# An antibody Fv against an LSM domain

A tyrosine on one strand of the target is the landmark of this site, because both antibody chains meet at its ring. Acidic residues lie to one side, and a lysine and a hydrophobic patch to the other. The target is an LSM domain protein from Eubacteriales.

Target sequence: MVNIWDFANSSIVKLRTIEGNEYKGKVVCVDDAEEDEEVTEDSITIDVKGKYIGFNQSEIEIIEEVK

Starting Fv: VH: QVQLPESGPRLVKPSETLSLTCSVSGESVSKRNVRWTWIRQHPGKGLEWIGNIFNGRVTDYSPSLKTRLTISIDTSKNQFYLRLNSATAADTAVYYCARERGYYTGPFILVFELDVWGQGTTVTVSS VL: DIVMTQSPLSLPVTPGEPASISCRSSQSLVDFNDNNDLDWYLQKPGQSPQLLIYLASTRYSGVPDRFSGSGSGTYFTLKISRVEAEDVGVYYCMQNLQVRLTFGQGTKVEIK

Nothing here is measured in a lab: structures are predicted, and each outcome is judged from the modelled interface. Numbering is sequential along each chain. Binder residues are marked heavy or light, and unmarked residues, such as that tyrosine, Tyr52, belong to the target. Each candidate is built from and compared with the parent sequence, the best design so far.

## The heavy loops and their neighbours

Candidate 1 is heavy Arg57Ile + heavy Leu110Pro. The arginine, in CDR-H2, forms a salt bridge with Asp31 and a hydrogen bond to the Val30 backbone, while the leucine, in CDR-H3, only grazes Lys51 and Tyr52. The modelled interface deteriorates, and no reliable pose emerges. Isoleucine cannot make the arginine's bonds and proline restricts the backbone, so either could be responsible.

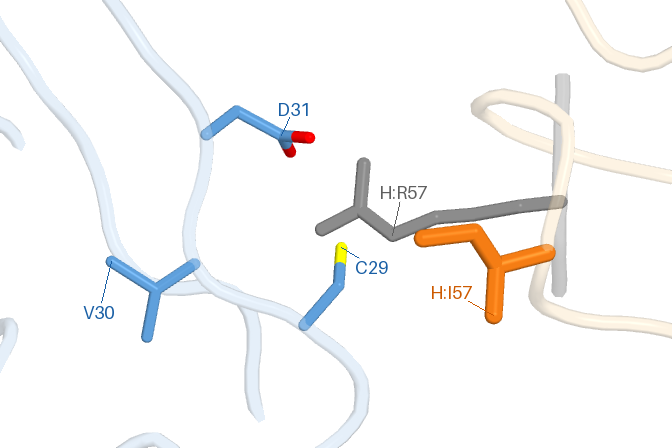
Heavy Arg57Ile, overlaid on the parent's pose near Cys29, Val30 and Asp31, with the old side chain gray, the new one orange and target residues blue. Each close-up shows one of several predicted models, with close polar atoms joined by dashes; only those that persist from model to model count as bonds in the text.

Candidate 2, heavy Leu110Asn, changes that lightly engaged leucine alone. The modelled interface improves, and this becomes the parent sequence. The asparagine brushes Lys51, Tyr52 and Gly54. Heavy Pro107 takes over contact with Glu59 from heavy Phe108, which also loses its backbone hydrogen bond with Gly54. The loop seems to shift, but these contacts do not explain the gain.

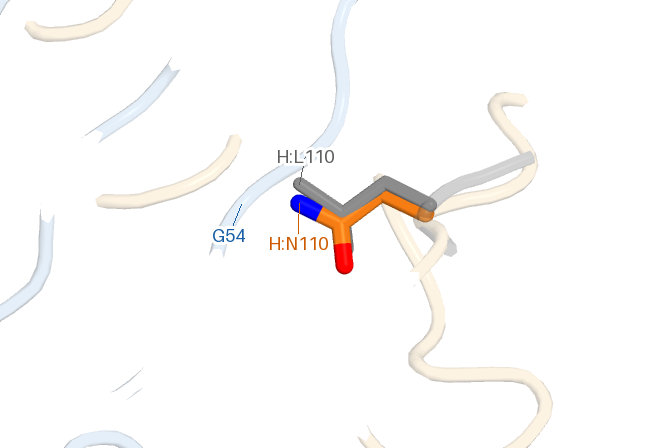
Heavy Leu110Asn beside Gly54.

Candidate 3 pairs heavy Val58Tyr + heavy Pro107Arg. The valine rests against Val28 and Cys29, and the proline against Glu59. The pair is predicted to be very harmful, and the Fv cannot be placed with confidence. Arginine might seem to suit a glutamate neighbour, but both new side chains are much larger and may not fit.

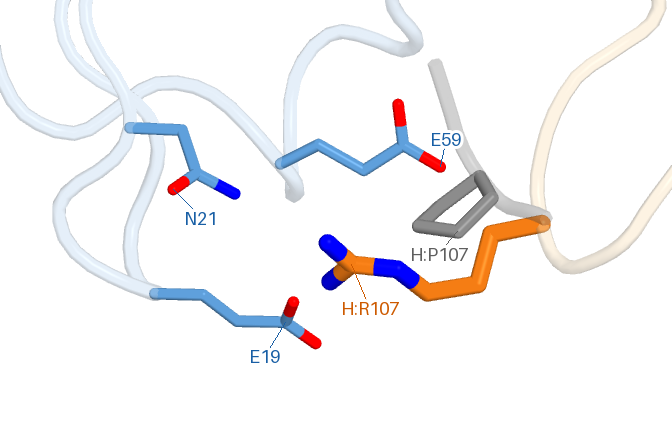
Heavy Pro107Arg, overlaid on the parent's pose near Glu19, Asn21 and Glu59.

Candidate 4 combines heavy Asn33Ser + heavy Val58Ile + heavy Pro107Ala + light Phe32Tyr. Heavy Asn33, in CDR-H1, just reaches Val39, heavy Val58 meets Val28 and Cys29, and heavy Pro107 meets Glu59. Light Phe32 sits against Tyr23, Val48 and Ile53. Though each swap is modest, the modelled interface deteriorates. With no dependable pose, the cause cannot be traced to any one of them.

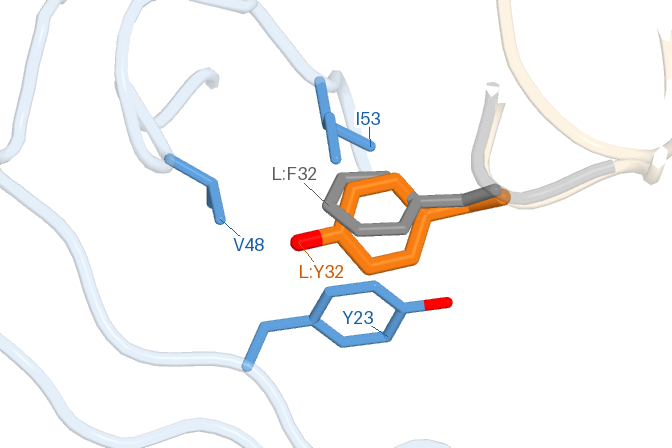
Light Phe32Tyr among Tyr23, Val48 and Ile53.

## The light chain around Lys51

Candidate 5, light Asp37Trp, replaces a CDR-L1 aspartate that forms a salt bridge with Lys51. The swap is predicted to be harmful and leaves the pose uncertain. Tryptophan is bulky and uncharged, so it probably deprives the lysine of a partner and may crowd it too.

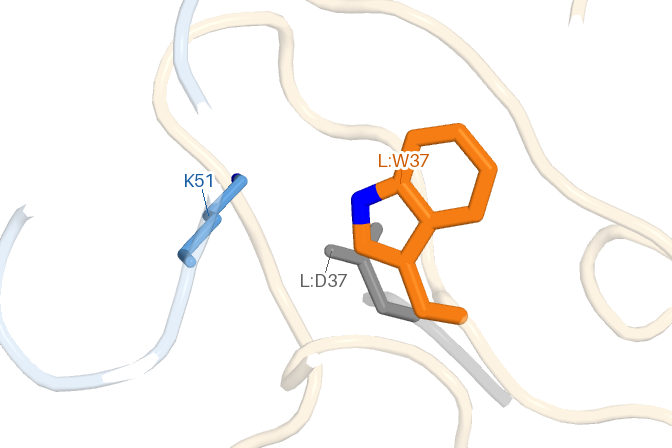
Light Asp37Trp next to Lys51.

Candidate 6 is light Phe32Lys, at the ring that covers Tyr23, Val48 and Ile53. Here the modelled interface deteriorates sharply, with no trustworthy placement. The likely reason is that a flexible, charged side chain cannot replace a flat nonpolar face on this hydrophobic patch.

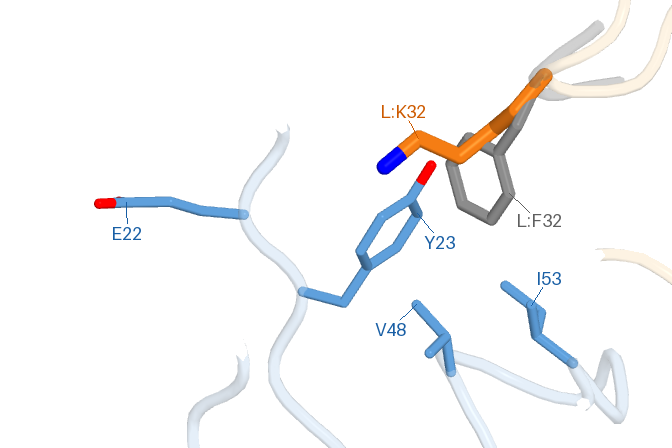
Light Phe32Lys with Glu22, Tyr23, Val48 and Ile53.

Candidate 7, light Leu97Asp, alters a CDR-L3 leucine in faint contact with Lys51. The prediction is essentially unchanged, so the parent sequence stays. The aspartate does lie against Lys51 and form a salt bridge. Since light Asp37 already pairs with that lysine, another acid may add little.

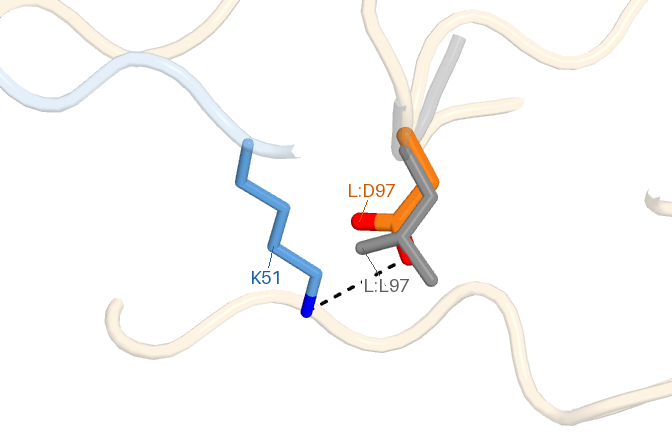
Light Leu97Asp beside Lys51.

## The strands around Tyr52

Candidate 8 is heavy Phe54Met, at a CDR-H2 ring that leans on Tyr52. This swap is predicted to be harmless, though not helpful, and is not kept. Methionine preserves the contact, heavy Asp60 also settles against Tyr52, and heavy Pro107 leaves Glu59. A long nonpolar side chain can apparently stand in for the ring.

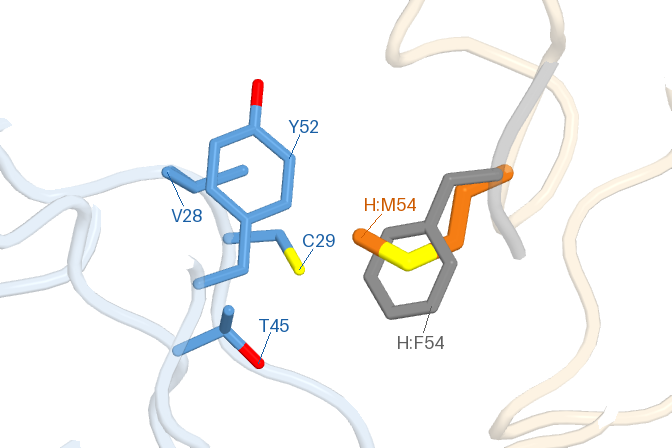
Heavy Phe54Met with Val28, Cys29, Thr45 and Tyr52.

Candidate 9, heavy Tyr104His, changes a CDR-H3 tyrosine that skims Gly54 and Asn56. The modelled interface holds level, and the parent sequence remains. Histidine makes no lasting contact, and heavy Pro107 again leaves Glu59. The tyrosine probably contributes little in this parent.

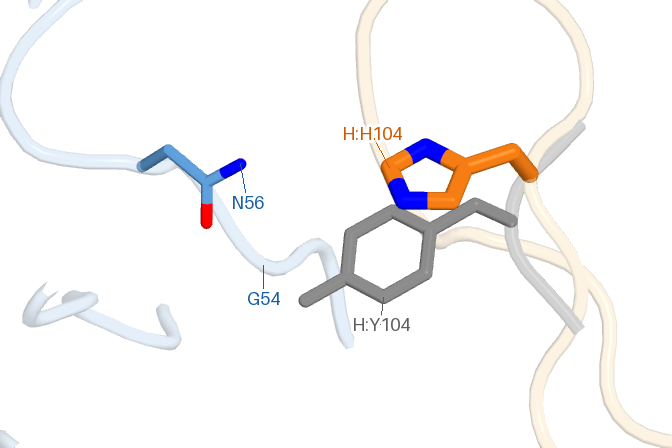
Heavy Tyr104His near Gly54 and Asn56.

In candidate 10, heavy Asn55Lys replaces a CDR-H2 residue that hydrogen-bonds to Asp31. The predicted effect is neutral, and the swap is set aside. Lysine lies along Cys29 and Asp31, with a salt bridge to Asp31 and a hydrogen bond to Thr45. Heavy Val58 gains contact with Tyr52, but heavy Arg32 loses a backbone hydrogen bond to Glu34. Gains and losses may cancel, and Asp31 already has heavy Arg57 as a partner.

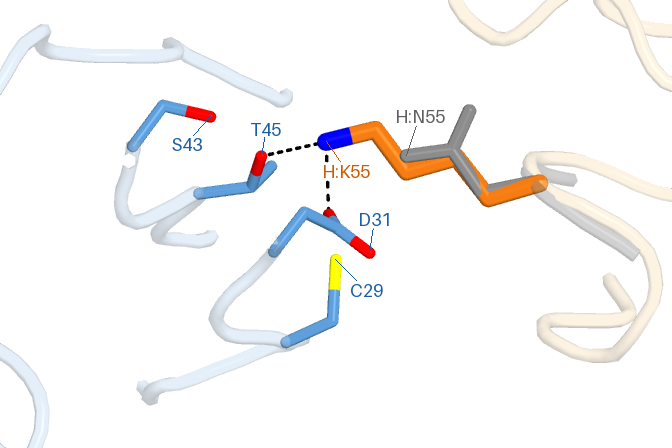
Heavy Asn55Lys with Cys29, Asp31, Ser43 and Thr45.

Candidate 11 carries heavy Phe54Val + heavy Arg57Asp + heavy Pro107His + light Gln98Ser. In that order, the old residues contact Tyr52, Val30 and Asp31, Glu59, and Gly50. A steep deterioration of the modelled interface follows, without a credible pose. Putting an acid opposite Asp31 plausibly turns attraction into repulsion, although the other swaps may share the blame.

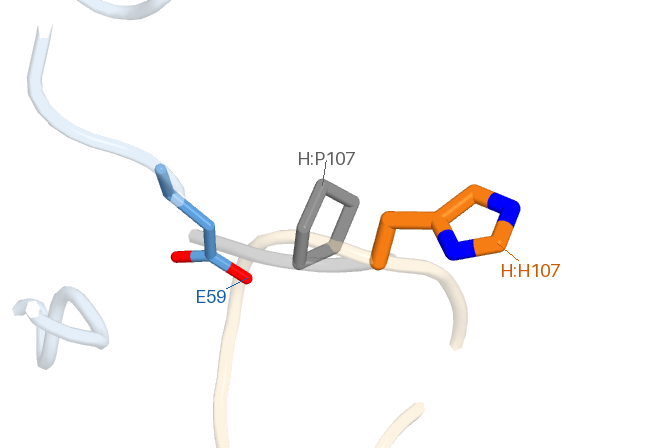
Heavy Pro107His, overlaid on the parent's pose beside Glu59.

## CDR-H1, CDR-H3 and the stretch from Gly54 to Glu59

Candidate 12 is heavy Asn33Phe + heavy Phe108Gly. The asparagine hardly reaches Val39, and the phenylalanine lies against Glu19 and Phe55. The modelled interface improves greatly, making this the parent sequence.

Heavy Phe33 now spreads across Val39, Ser43 and Gly54, while the backbone of heavy Gly108 hydrogen-bonds to Glu59. Heavy Arg32 gains a salt bridge with Asp31, heavy Asn55 rests on that aspartate, and heavy Pro107 moves from Glu59 to Asn21. One swap may fill an underused space while the other lets CDR-H3 resettle, but their shares cannot be separated.

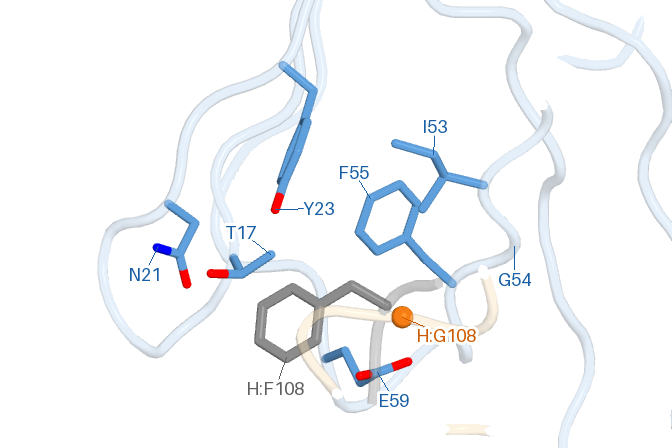
Heavy Phe108Gly with Thr17, Asn21, Tyr23, Ile53, Gly54, Phe55 and Glu59.

Candidate 13 brings heavy Arg35Phe + heavy Pro107Gly + heavy Ile109Val + heavy Asn110Met. In the parent, the arginine grazes Tyr52, the proline touches Asn21 and Tyr23, and the isoleucine shares a backbone hydrogen bond with Gly54. The asparagine contacts Lys51 and Ile53, with a backbone hydrogen bond to Lys51. The set is predicted to be helpful, and all four swaps carry forward.

Heavy Phe35 presses against Tyr52, and heavy Met110 against Tyr23 and Ile53. The backbone bonds to Gly54 and Lys51 survive, while heavy Gly107 makes only glancing contacts. Hydrogen bonds disappear between heavy Asp60 and Tyr52, heavy Gly108 and Glu59, and light Asn33 and Tyr23. Better nonpolar packing may outweigh those losses.

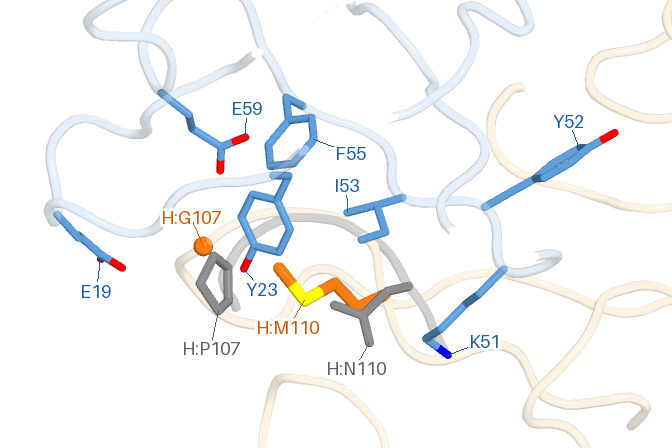
Heavy Asn110Met + heavy Pro107Gly with Glu19, Tyr23, Lys51, Tyr52, Ile53, Phe55 and Glu59.

Candidate 14, heavy Gly108Ile, adds a side chain where glycine only brushes Gly54, Phe55 and Glu59. The modelled interface improves, and this is the new parent sequence. Isoleucine nestles against Phe55 and Glu59, and the heavy Gly107 backbone gains hydrogen bonds with the Asn56 backbone and with Glu59. Heavy Met110 takes over packing against Lys51 from light Asp31. A compact, branched side chain probably fills the space while holding the loop close to the target.

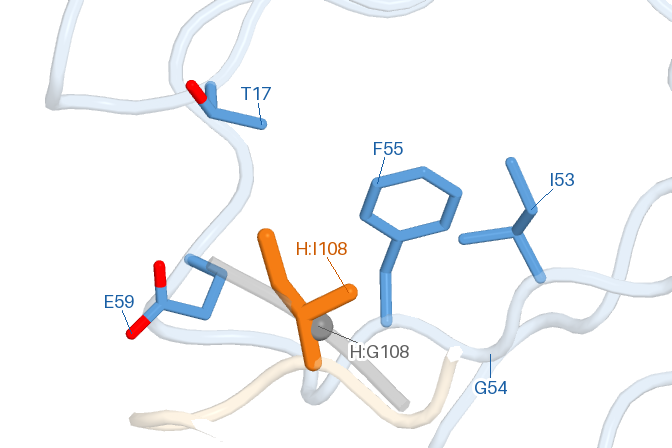
Heavy Gly108Ile with Thr17, Ile53, Gly54, Phe55 and Glu59.

Candidate 15 is heavy Phe33Asn + heavy Phe35Arg + heavy Arg57Gly + heavy Gly107Arg. The first ring covers Val39, Ser43 and Gly54, and the second touches Tyr52. The arginine bonds to Val30 and Asp31, and the glycine to Asn56 and Glu59. Together the swaps are predicted to be severely harmful, and no convincing pose remains. Removing both rings and a salt bridge could account for this, as could added bulk at heavy position 107.

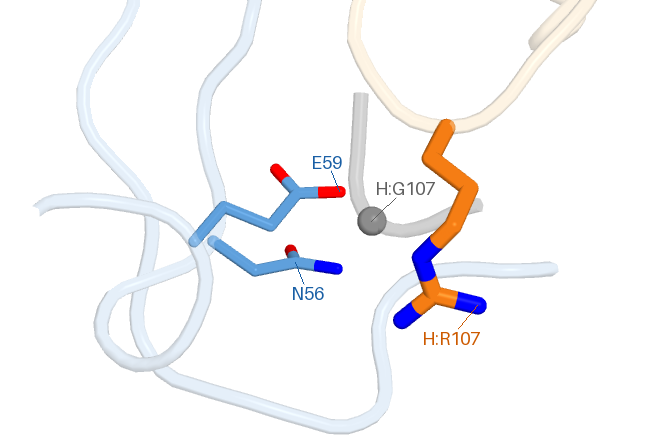
Heavy Gly107Arg near Asn56 and Glu59.

Candidate 16, heavy Gly107Asp, changes only the glycine whose backbone bonds to Asn56 and Glu59. The modelled interface is about as good as before, so the parent sequence stands. Aspartate keeps the backbone bond with Asn56, adds hydrogen bonds to Asn56 and Ser58, and lies against Glu59, while heavy Tyr104 reaches Glu38. Repulsion from nearby Glu41 and Glu59 may offset these gains.

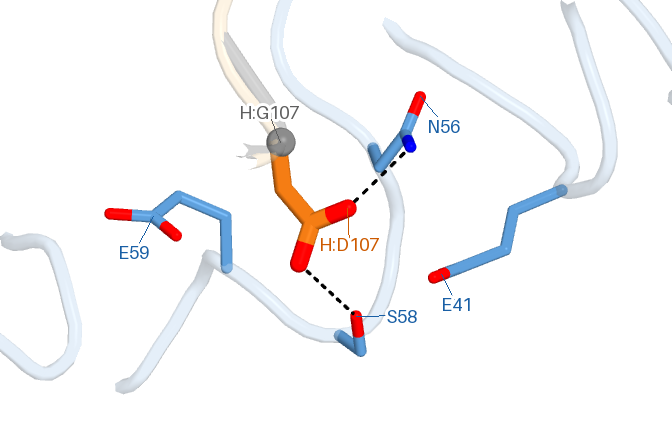
Heavy Gly107Asp with Glu41, Asn56, Ser58 and Glu59.

Candidate 17 joins heavy Phe54Ile + heavy Met110Gln. The ring now spans Cys29, Thr45 and Tyr52, and the methionine contacts Tyr23, Lys51 and Ile53. The modelled interface deteriorates badly. Isoleucine finds no stable contact, and glutamine keeps Lys51 and Ile53 but loses Tyr23. Heavy Val58 leaves Cys29 and heavy Gly107 loses its bond to Glu59, although heavy Arg32 gains hydrogen bonds to Glu41 and Ser43. Lost packing is the likely cause. Isoleucine may lack the reach that methionine has at heavy position 54, but neither swap is isolated.

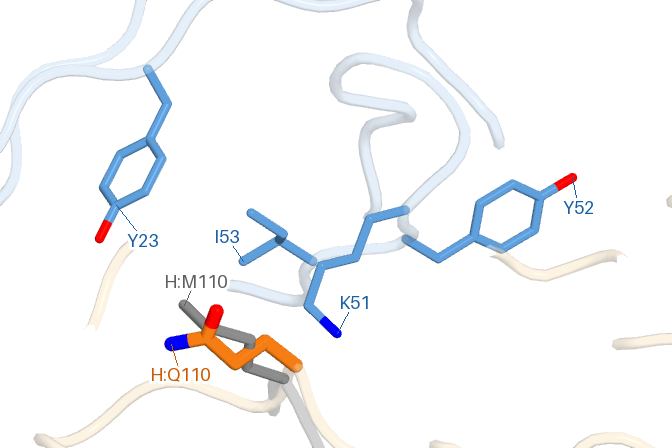
Heavy Met110Gln with Tyr23, Lys51, Tyr52 and Ile53.

Candidate 18 is heavy Gly107Asp + heavy Ile108Phe. The glycine bonds to Asn56 and Glu59, and the isoleucine rests on Phe55 and Glu59. This pair is predicted to be harmful. The ring keeps Phe55 but loses Glu59, and the aspartate, now without hydrogen bonds to Asn56, sits near the like charges of Glu19 and Glu59. Because the aspartate alone is neutral, the larger ring probably displaces the loop, at least in this combination.

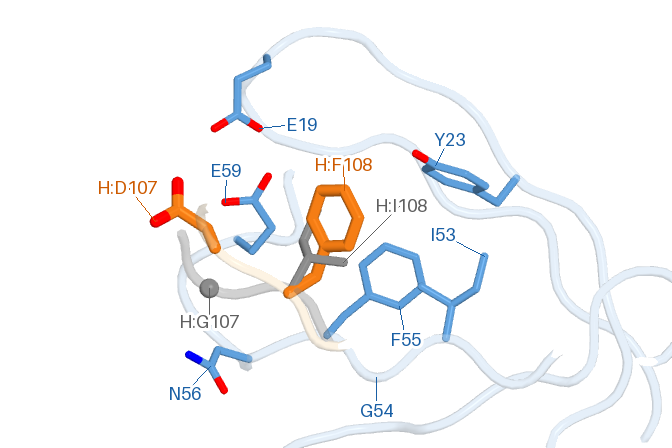
Heavy Gly107Asp + heavy Ile108Phe with Glu19, Tyr23, Ile53, Gly54, Phe55, Asn56 and Glu59.

## The interface as a whole

The best design is candidate 14, whose modelled interface is confident and far better than the starting one. It differs from the start by heavy Asn33Phe + Arg35Phe + Pro107Gly + Phe108Ile + Ile109Val + Leu110Met.

Final Fv: VH: QVQLPESGPRLVKPSETLSLTCSVSGESVSKRFVFWTWIRQHPGKGLEWIGNIFNGRVTDYSPSLKTRLTISIDTSKNQFYLRLNSATAADTAVYYCARERGYYTGGIVMVFELDVWGQGTTVTVSS VL: DIVMTQSPLSLPVTPGEPASISCRSSQSLVDFNDNNDLDWYLQKPGQSPQLLIYLASTRYSGVPDRFSGSGSGTYFTLKISRVEAEDVGVYYCMQNLQVRLTFGQGTKVEIK

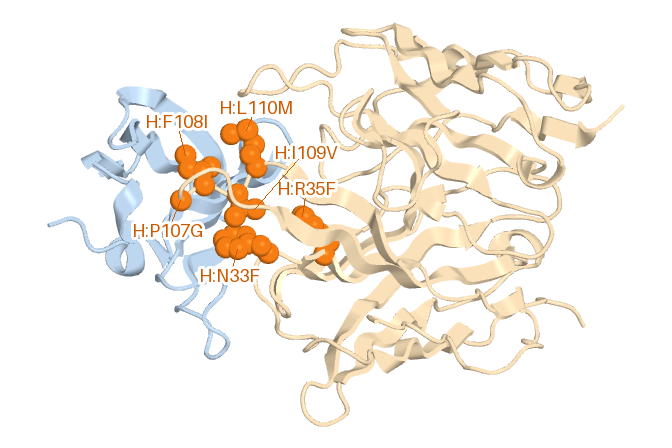
The final complex, with the target pale blue, the binder pale orange and side chains that differ from the start as orange spheres.

The predictions favor nonpolar cover across the target's strands. Heavy Phe35 and heavy Phe54 meet Tyr52, heavy Phe33 covers Val39, and light Phe32 and heavy Met110 share Tyr23 and Ile53. Methionine is tolerated at heavy position 54, and the support for heavy Phe33, Phe35 and Met110 comes from combined swaps. In CDR-H3, the models prefer isoleucine at heavy position 108 and accept a small residue at 107, with backbone bonds to Lys51, Gly54 and Asn56.

The favored design also matches charges. Heavy Lys31, Arg32, Arg57 and Arg101 face the acidic stretch from Asp31 to Glu38, and light Asp37 pairs with Lys51. Extra salt bridges to these already paired regions bring no predicted gain. The predictions argue against lysine at light position 32 and tryptophan at light position 37. Less directly, since these changes come only in combinations, they also discourage replacing heavy Arg57, short branched side chains at heavy position 54, and bulky ones at heavy positions 107 and 108.